# A nanobody against the flagellar rod protein FlgC

The starting design is a nanobody set against a largely helical face of FlgC, a flagellar basal-body rod protein from an Oceanospirillaceae bacterium. Every structure and binding outcome here comes from computation, not experiment.

Target sequence: MTMLSAMKISSSAMTAQMVRMNTTASNLANMDVVGSTEDQAYKAKKPIFRTVLEKFSEKDYQASVQVTGVSQTDRPNIRRYEPQNPLADEEGYVYQSNVNSIEEMVEMTNASRSYQTNVEVMNATKKMMMATLQLGKG

Starting nanobody: QVQLQESGGGLVQPGGSLRLSCAASGSTISDSIMGWYRQAPGKQREPVAISRKRGPLGYAEPVKGRFTISRDNAQNKVYLQMNSLKPEDTAVYYCWLLELGPPDYSWGQGTQVTVSS

Co-folded model of the target and the binder:
């Protein structure tokens, strides 16, 4: 693995982790959003990732991560009795979001840890590149 | 910069109770998502409870019915009332705060809770 390919892989991984964190933050921010019907209630989002094999040189093929979209989870939205809500149906019920806040907390922690790890790799690679350039200049 | 300081940990017998407190400075908690995580020896940090300004509270399955998260926006604090404590609850408990634009989170230093006879 070359230093340049290590930096590019770490950069794509950092971007992926930022999308995970933003998606999780959006889910947590919207977990109280209700709808009049199940289809109108907020559904938790999750990013879709694809592994892309990239050629960096004749002997250097590396896998990187690319965000290709955002999907919705398919968990059902549960009804809650809230007759004072303007969105309540005829029986006084609203449909809750299907966000599982504990699962989002786990996801946030995992994404943040992965992001920090890639920052550390990027910084270490940059330090090695600077040291190599100084030696090359002689 | 948001700083979080936990307090209220200690040694307690099984079946006992503790109340953890988390004081925030550098940001107002009224518009933030806050919660508690814990980390037992040799295990990964796991979520315990989550609180928002409005809306439902969340609890991990092992603590449902025993732990209660609450907040005091005037004092800028969040609390974790822990009842019916078990040895399995022994861990360092961390307060956590999520700011939403851009996403940024903060951890406290942790407070030790030990449940043993």
């Amino acid at each position: 693995m070359t230093m340049l390919s290590a930096m590019k892989i770490s950069s794509s991984a950092m971007t992926a982790q930022m999308v995970r964190m933003n998606t999780t933050a959006s889910n947590l921010a919207n977990m109280d959003v209700v709808g009049s019907t199940e289809d109108q209630a907020y559904k938790a989002k999750k990013p879709i990732f694809r592994t892309v094999l990239e050629k960096f040189s004749e002997k250097d093929y590396q896998a990187s991560v690319q965000v290709t979209g955002v999907s919705q989870t398919d968990r059902p939205n549960i009804r809650r009795y809230e007759p004072q809500n303007p969105l309540a149906d005829e029986e006084g019920y609203v449909y809750q979001s299907n966000v599982n806040s504990i699962e989002e907390m786990v996801e946030m922690t995992n994404a943040s840890r992965s992001y920090q790890t890639n920052v550390e790799v990027m910084n270490a690679t940059k330090k090695m590149m600077m040291a190599t350039l100084q030696l090359g200049k002689g | 910069q948001v700083q979080l300081q936990e307090s209220g940990g200690g040694l307690v017998q099984p079946g006992g109770s503790l109340r953890l407190s988390c004081a925030a400075s550098g940001s107002t908690i009224s518009d933030s998502i806050m919660g508690w995580y814990r980390q037992a020896p040799g295990k990964q940090r796991e979520p315990v409870a989550i609180s928002r300004k409005r809306g439902p509270l969340g609890y991990a399955e092992p603590v449902k019915g025993r732990f209660t998260i609450s907040r005091d926006n005037a004092q800028n604090k969040v609390y974790l009332q822990m009842n019916s404590l078990k040895p399995e609850d022994t861990a360092v408990y961390y307060c956590w705060l999520l700011e939403l634009g851009p996403p940024d989170y903060s951890w406290g230093q942790g407070t030790q809770v030990t449940v043993s006879s």

Residues are numbered sequentially along each chain, not by an antibody scheme. The nanobody's framework residues Tyr37 and Pro47, with Ile50 and Trp96, gather around FlgC's Met105. In CDR1, Ile33 touches target Leu28, while CDR2's Arg52 forms a salt bridge with Asp32 in a target loop. CDR3 lies along FlgC's Asn22, Ala25, Leu28 and Ala29, and its Tyr105 hydrogen-bonds to target Ser112.

## CDR2 and its neighbours

Arg52Met + Gly58Thr + Tyr59Val + Leu100Asp is predicted to bind far worse than the start. No reliable pose emerges. The design gives up the salt bridge to FlgC's Asp32 and puts a charge where leucine covered target Ala29, but the four mutations cannot be judged separately.

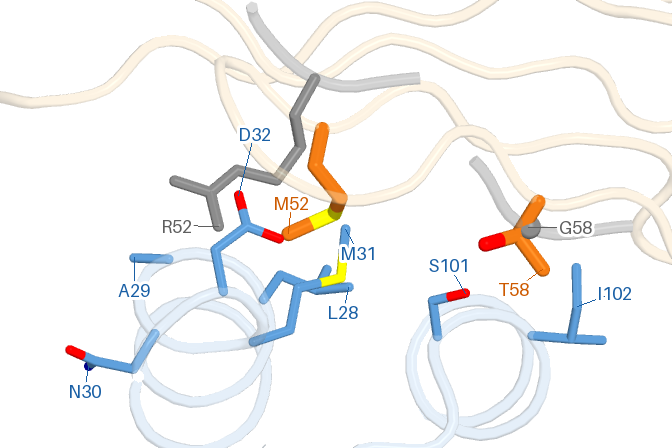
Arg52Met and Gly58Thr, overlaid on the earlier pose near target Met31, Asp32, Ser101 and Ile102, with old side chains gray, new ones orange and target residues blue. Throughout, dashed lines are the polar contacts of just the one model drawn; the text counts only contacts that most of the models share.

With Ile50Tyr alone, predicted affinity falls sharply and the placement becomes uncertain. Isoleucine rests against FlgC's Ser101 and Met105, where a large ring with a polar tip may fit poorly.

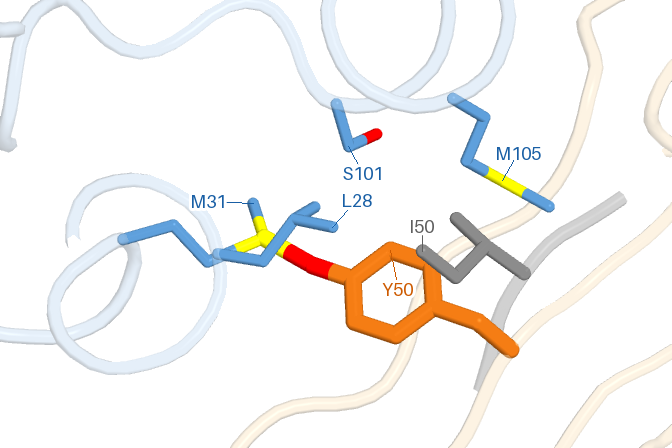
Ile50Tyr beside target Leu28, Met31, Ser101 and Met105.

Pro56Asn + Gly58Asn + Leu100Val + Pro103Leu is predicted to bind better and becomes the best design so far. Positions 56 and 58 previously only grazed FlgC. Now Asn56 hydrogen-bonds to target Asp32, and Asn58 hydrogen-bonds to target Ser101 while touching Ile102. Val100 retains the contact with FlgC's Ala29, and Leu103 keeps Ala25 but not Asn22. The new hydrogen bonds are a plausible source of the gain, though no mutation is isolated.

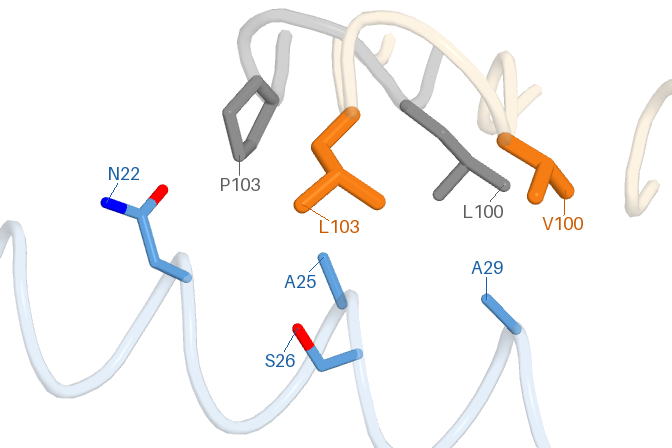
Pro103Leu and Leu100Val with target Asn22, Ala25, Ser26 and Ala29.

Tyr59Trp, made on this new background, sends computed binding steeply down. The model finds no dependable pose. The tyrosine only brushes FlgC's Ile102, so its contacts do not explain the loss.

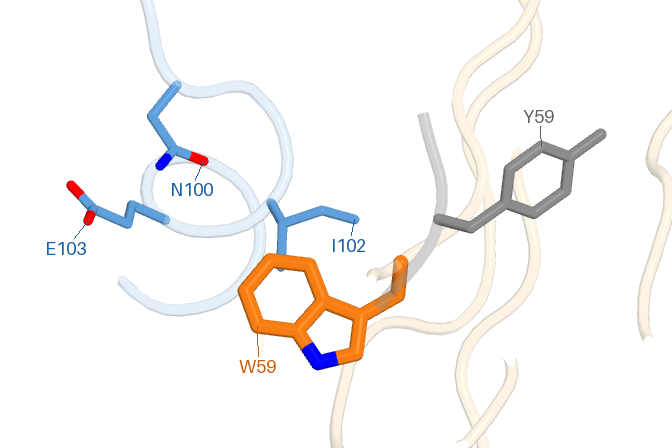
Tyr59Trp, overlaid on the earlier pose near target Asn100, Ile102 and Glu103.

## Across the helical face

Ile33Leu + Asn58His + Leu98Phe + Tyr105Glu is expected to be a much weaker binder, without a well-defined pose. It alters two side chains touching FlgC's Leu28 and replaces those that hydrogen-bond to its Ser101 and Ser112. Glutamate also seems a poor substitute for a ring lying against target Met21 and Met108, although any of the four could be responsible.

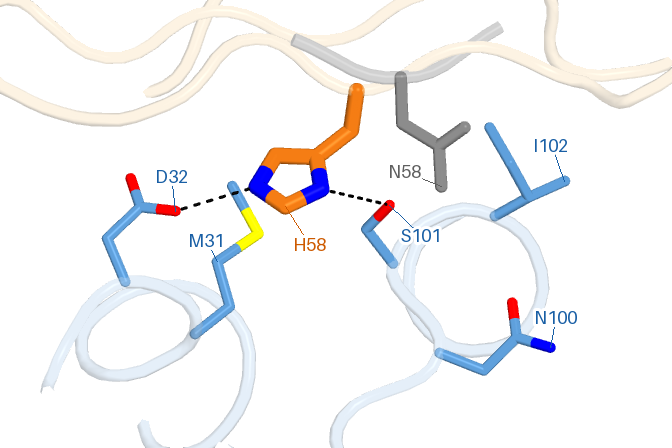
Asn58His near target Asp32, Ser101 and Ile102.

Predicted affinity falls for Ile50Leu + Leu98Tyr + Val100Tyr + Tyr105Phe. Leu50 keeps FlgC's Met105 but loses Ser101, and Tyr98 trades target Leu28 for Met108. Tyr100 still touches target Ala29. Lacking a hydroxyl, Phe105 cannot make the hydrogen bond to target Ser112. The nanobody's Arg52 and Asn56 also lose hydrogen bonds, and new contacts from its Tyr37 and Leu103 apparently do not compensate.

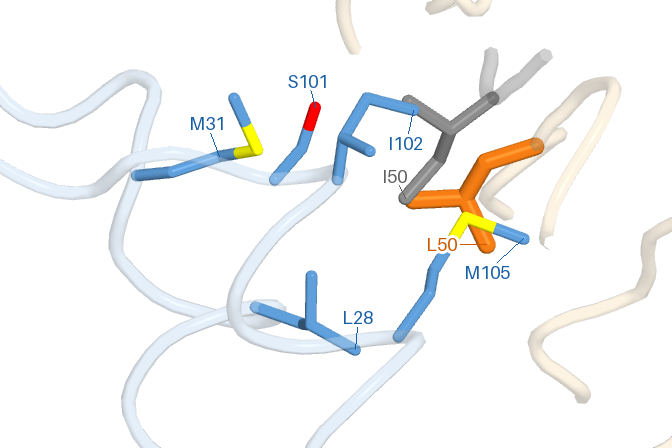
Ile50Leu among target Leu28, Met31, Ser101 and Met105.

Ile50Thr is predicted to destabilize the complex severely, leaving its arrangement unresolved. Threonine is branched like isoleucine, but smaller and more polar. Together with the tyrosine result, this suggests that the space beside FlgC's Met105 suits a medium-sized, nonpolar side chain.

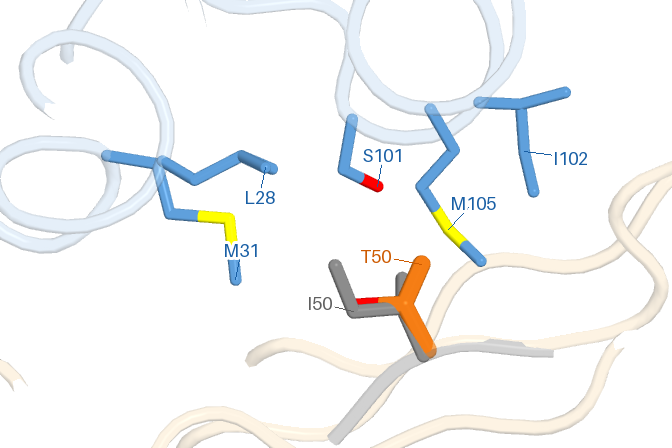
Ile50Thr near target Ser101, Ile102 and Met105.

Computed binding drops heavily with Arg52His + Tyr59Gly + Leu98Pro + Tyr105Val. No convincing pose remains. The design replaces the arginine that engaged FlgC's Asp32 and the Ala29 backbone, and removes the tyrosine bonded to its Ser112. Proline may also distort the base of CDR3, but these effects cannot be separated.

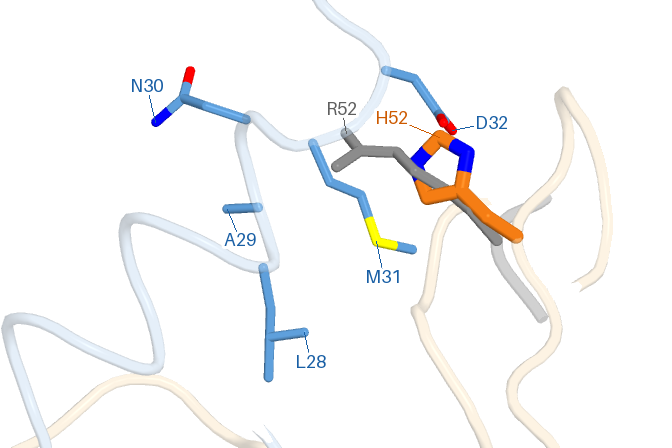
Arg52His, overlaid on the earlier pose near target Ala29, Met31 and Asp32.

Ile33Gln + Arg52Tyr + Asn56Ser + Tyr105Arg is predicted to bind far worse as well, with no trustworthy placement. Both side chains bonded to FlgC's Asp32 change at once. Polar or charged groups also replace those against target Leu28, Met21 and Met108, which could be costly on such a hydrophobic surface.

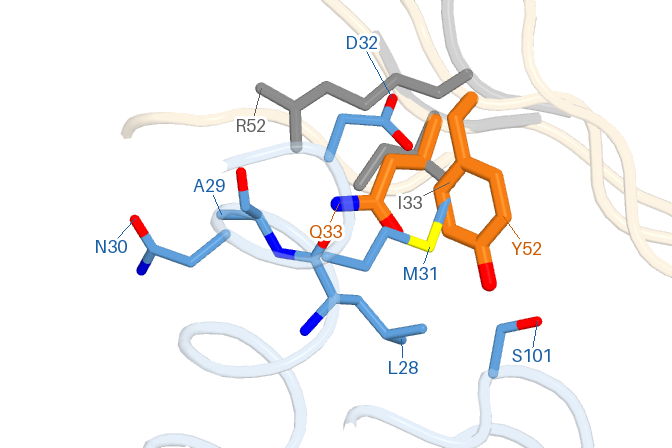
Arg52Tyr and Ile33Gln, overlaid on the earlier pose near target Leu28, Met31 and Asp32.

## The CDR3 loop and the target's Asp32

Asp104Pro raises predicted affinity and is carried forward. The aspartate had no persistent contact with FlgC, whereas proline nestles against its Met21, Ala25 and Met108. A nonpolar ring suits that patch and may also stiffen CDR3. Next door, the nanobody's Leu103 shifts from target Ala25 to Tyr115.

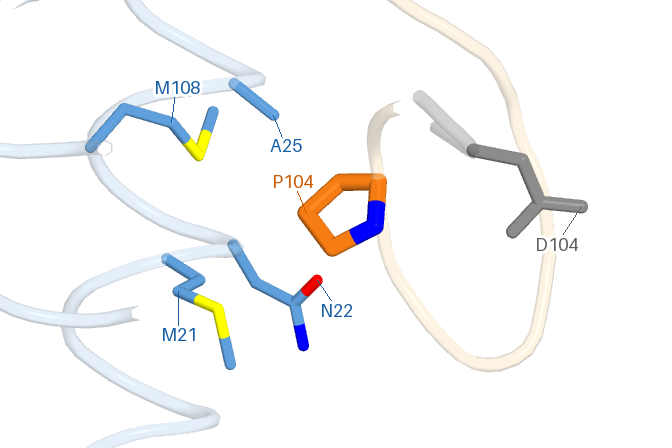
Asp104Pro with target Met21, Asn22, Ala25 and Met108.

Adding Arg52Ser is predicted to stabilize the complex further, giving a new best design so far. Serine keeps the contact with FlgC's Met31 and replaces the salt bridge to Asp32 with a hydrogen bond. The nanobody's Arg54 now rests against Asp32 too. The salt bridge is therefore dispensable in this model, perhaps because a short hydrogen-bond donor lets CDR2 settle more comfortably.

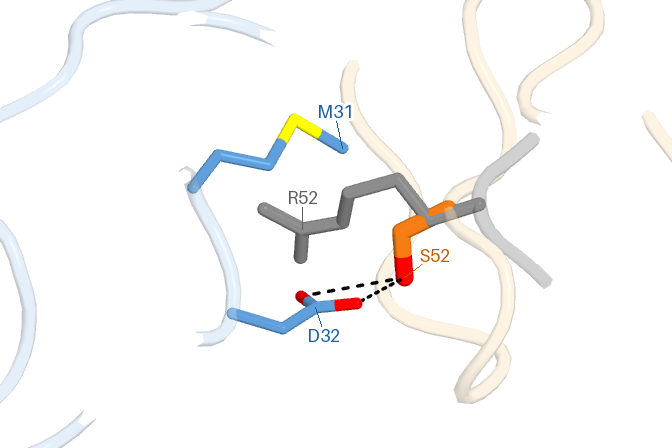
Arg52Ser beside target Met31 and Asp32.

## The edge of CDR2 and the Leu28 patch

Tyr59Pro is expected to be a weaker binder than the Ser52 design. Like tyrosine, proline makes only glancing contact with FlgC's Ile102. The nanobody's Ile33 gains a contact with target Met31, but Asn56 loses its hydrogen bond to target Asp32. Given the tryptophan result too, position 59 may act indirectly, by supporting the shape of CDR2.

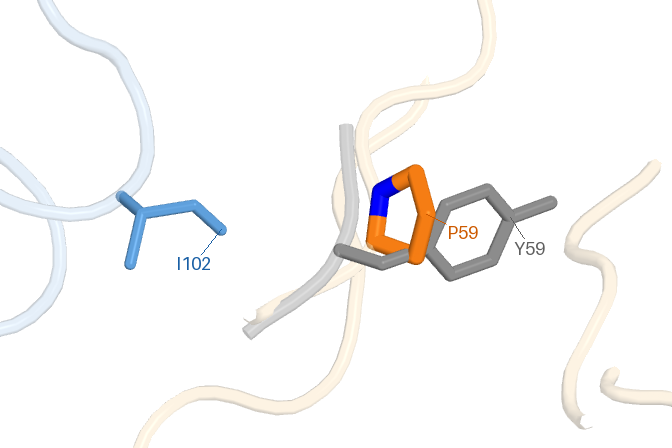
Tyr59Pro near target Ile102.

For Tyr59Met + Trp96Phe + Leu98Phe + Leu103Arg, computed binding goes down a long way. Met59 remains peripheral, and Phe98 adds FlgC's Ala29 to its contacts. However, Phe96 loses target Leu28 and Arg103 loses target Met21. The nanobody's Pro104 also leaves target Met108, and Tyr105 no longer hydrogen-bonds to target Ser112. The pattern suggests a general loosening of CDR3, with no single cause identifiable.

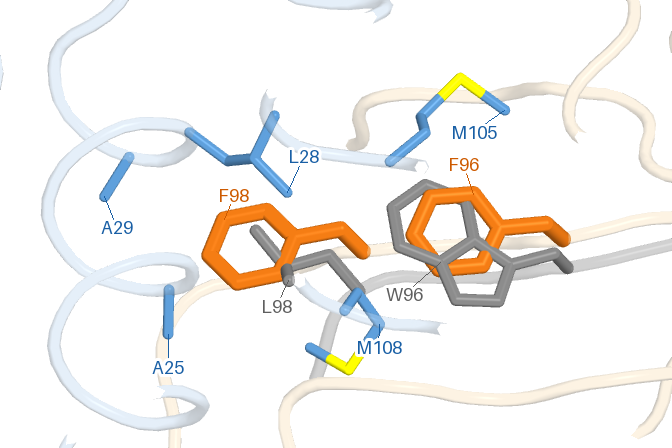
Leu98Phe and Trp96Phe among target Ala25, Leu28, Ala29 and Met105.

Leu98Val leaves predicted affinity about the same and is not kept. The shorter valine retains FlgC's Ala25 but loses Leu28, while the nanobody's Trp96 gains a contact with target Met105. These changes may offset each other.

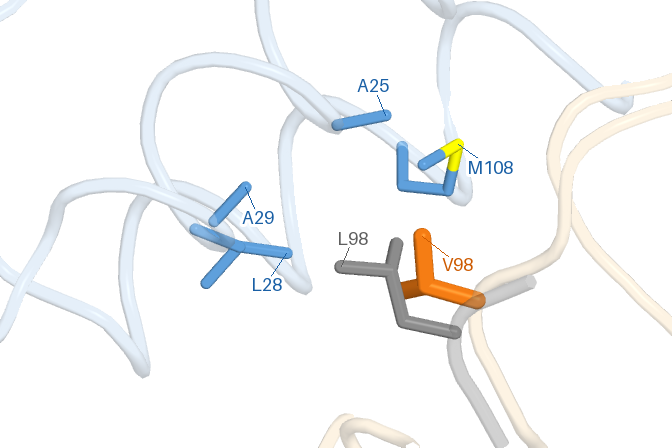
Leu98Val with target Ala25, Leu28, Ala29 and Met108.

## CDR2 against the target loop

Lys53Arg makes little difference to computed binding, so lysine stays. Where lysine only skims FlgC's Asp32, arginine hydrogen-bonds to the backbone of target Ala29. An extra hydrogen bond need not help, possibly because it competes with water.

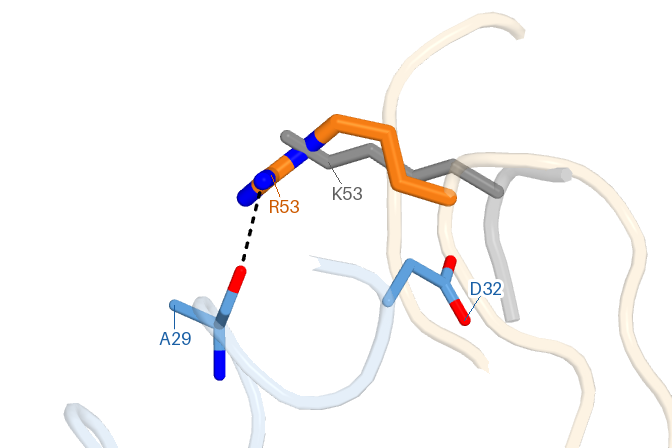
Lys53Arg near target Ala29 and Asp32.

Ile50Tyr + Ser52Asp + Asn56Gly + Pro102Asp is predicted to bind far worse, and its pose cannot be established. Ile50Tyr was already damaging alone on the starting design. Here, both side chains that hydrogen-bond to FlgC's Asp32 are also replaced, one by a potentially repelling negative charge. Pro102 had only slight contact with target Met18.

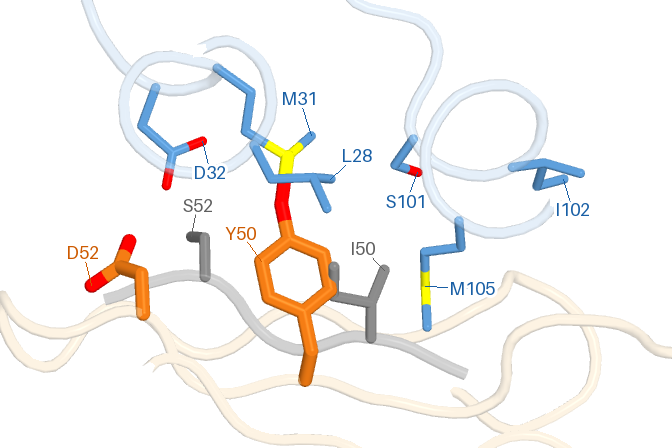
Ile50Tyr and Ser52Asp near target Met31, Asp32, Ser101 and Met105.

## What the predictions favor against FlgC

The best design overall carries Arg52Ser + Pro56Asn + Gly58Asn + Leu100Val + Pro103Leu + Asp104Pro. It is predicted to bind far better than the start, although its modelled interface is only moderately certain.

Final nanobody: QVQLQESGGGLVQPGGSLRLSCAASGSTISDSIMGWYRQAPGKQREPVAISSKRGNLNYAEPVKGRFTISRDNAQNKVYLQMNSLKPEDTAVYYCWLLEVGPLPYSWGQGTQVTVSS

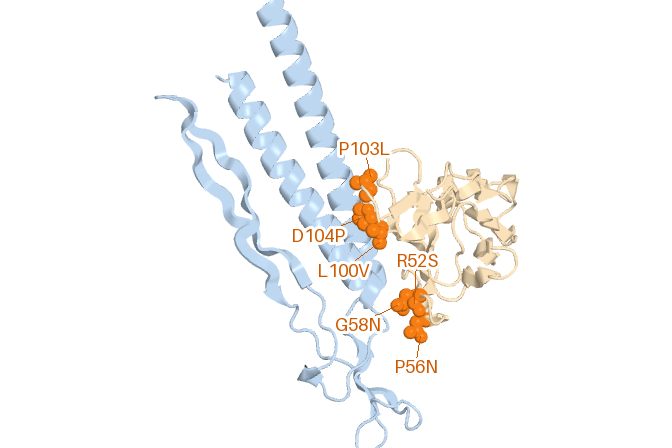
The final complex, with FlgC pale blue, the nanobody pale orange and side chains that differ from the start as orange spheres.

The predictions favor close nonpolar packing on FlgC's helices. Around target Met105, the nanobody uses Tyr37, Pro47 and a medium-sized hydrophobe, Ile50. Its Ile33, Trp96 and Leu98 cover target Leu28, with valine tolerated at 98. Leu103, Pro104 and Tyr105 serve the patch formed by FlgC's Met21, Ala25 and Met108, with the tyrosine hydroxyl reaching Ser112.

At the polar edge, the predictions favor short, neutral hydrogen-bonding side chains: Ser52 and Asn56 for target Asp32, and Asn58 for target Ser101. Of these, only Ser52 has its benefit shown in isolation.

The clearest things to avoid are tyrosine or threonine at nanobody position 50, and tryptophan or proline in place of Tyr59. Charged replacements facing the hydrophobic patches and an acid facing FlgC's Asp32 also look unfavorable, though that evidence comes mostly from combined mutations.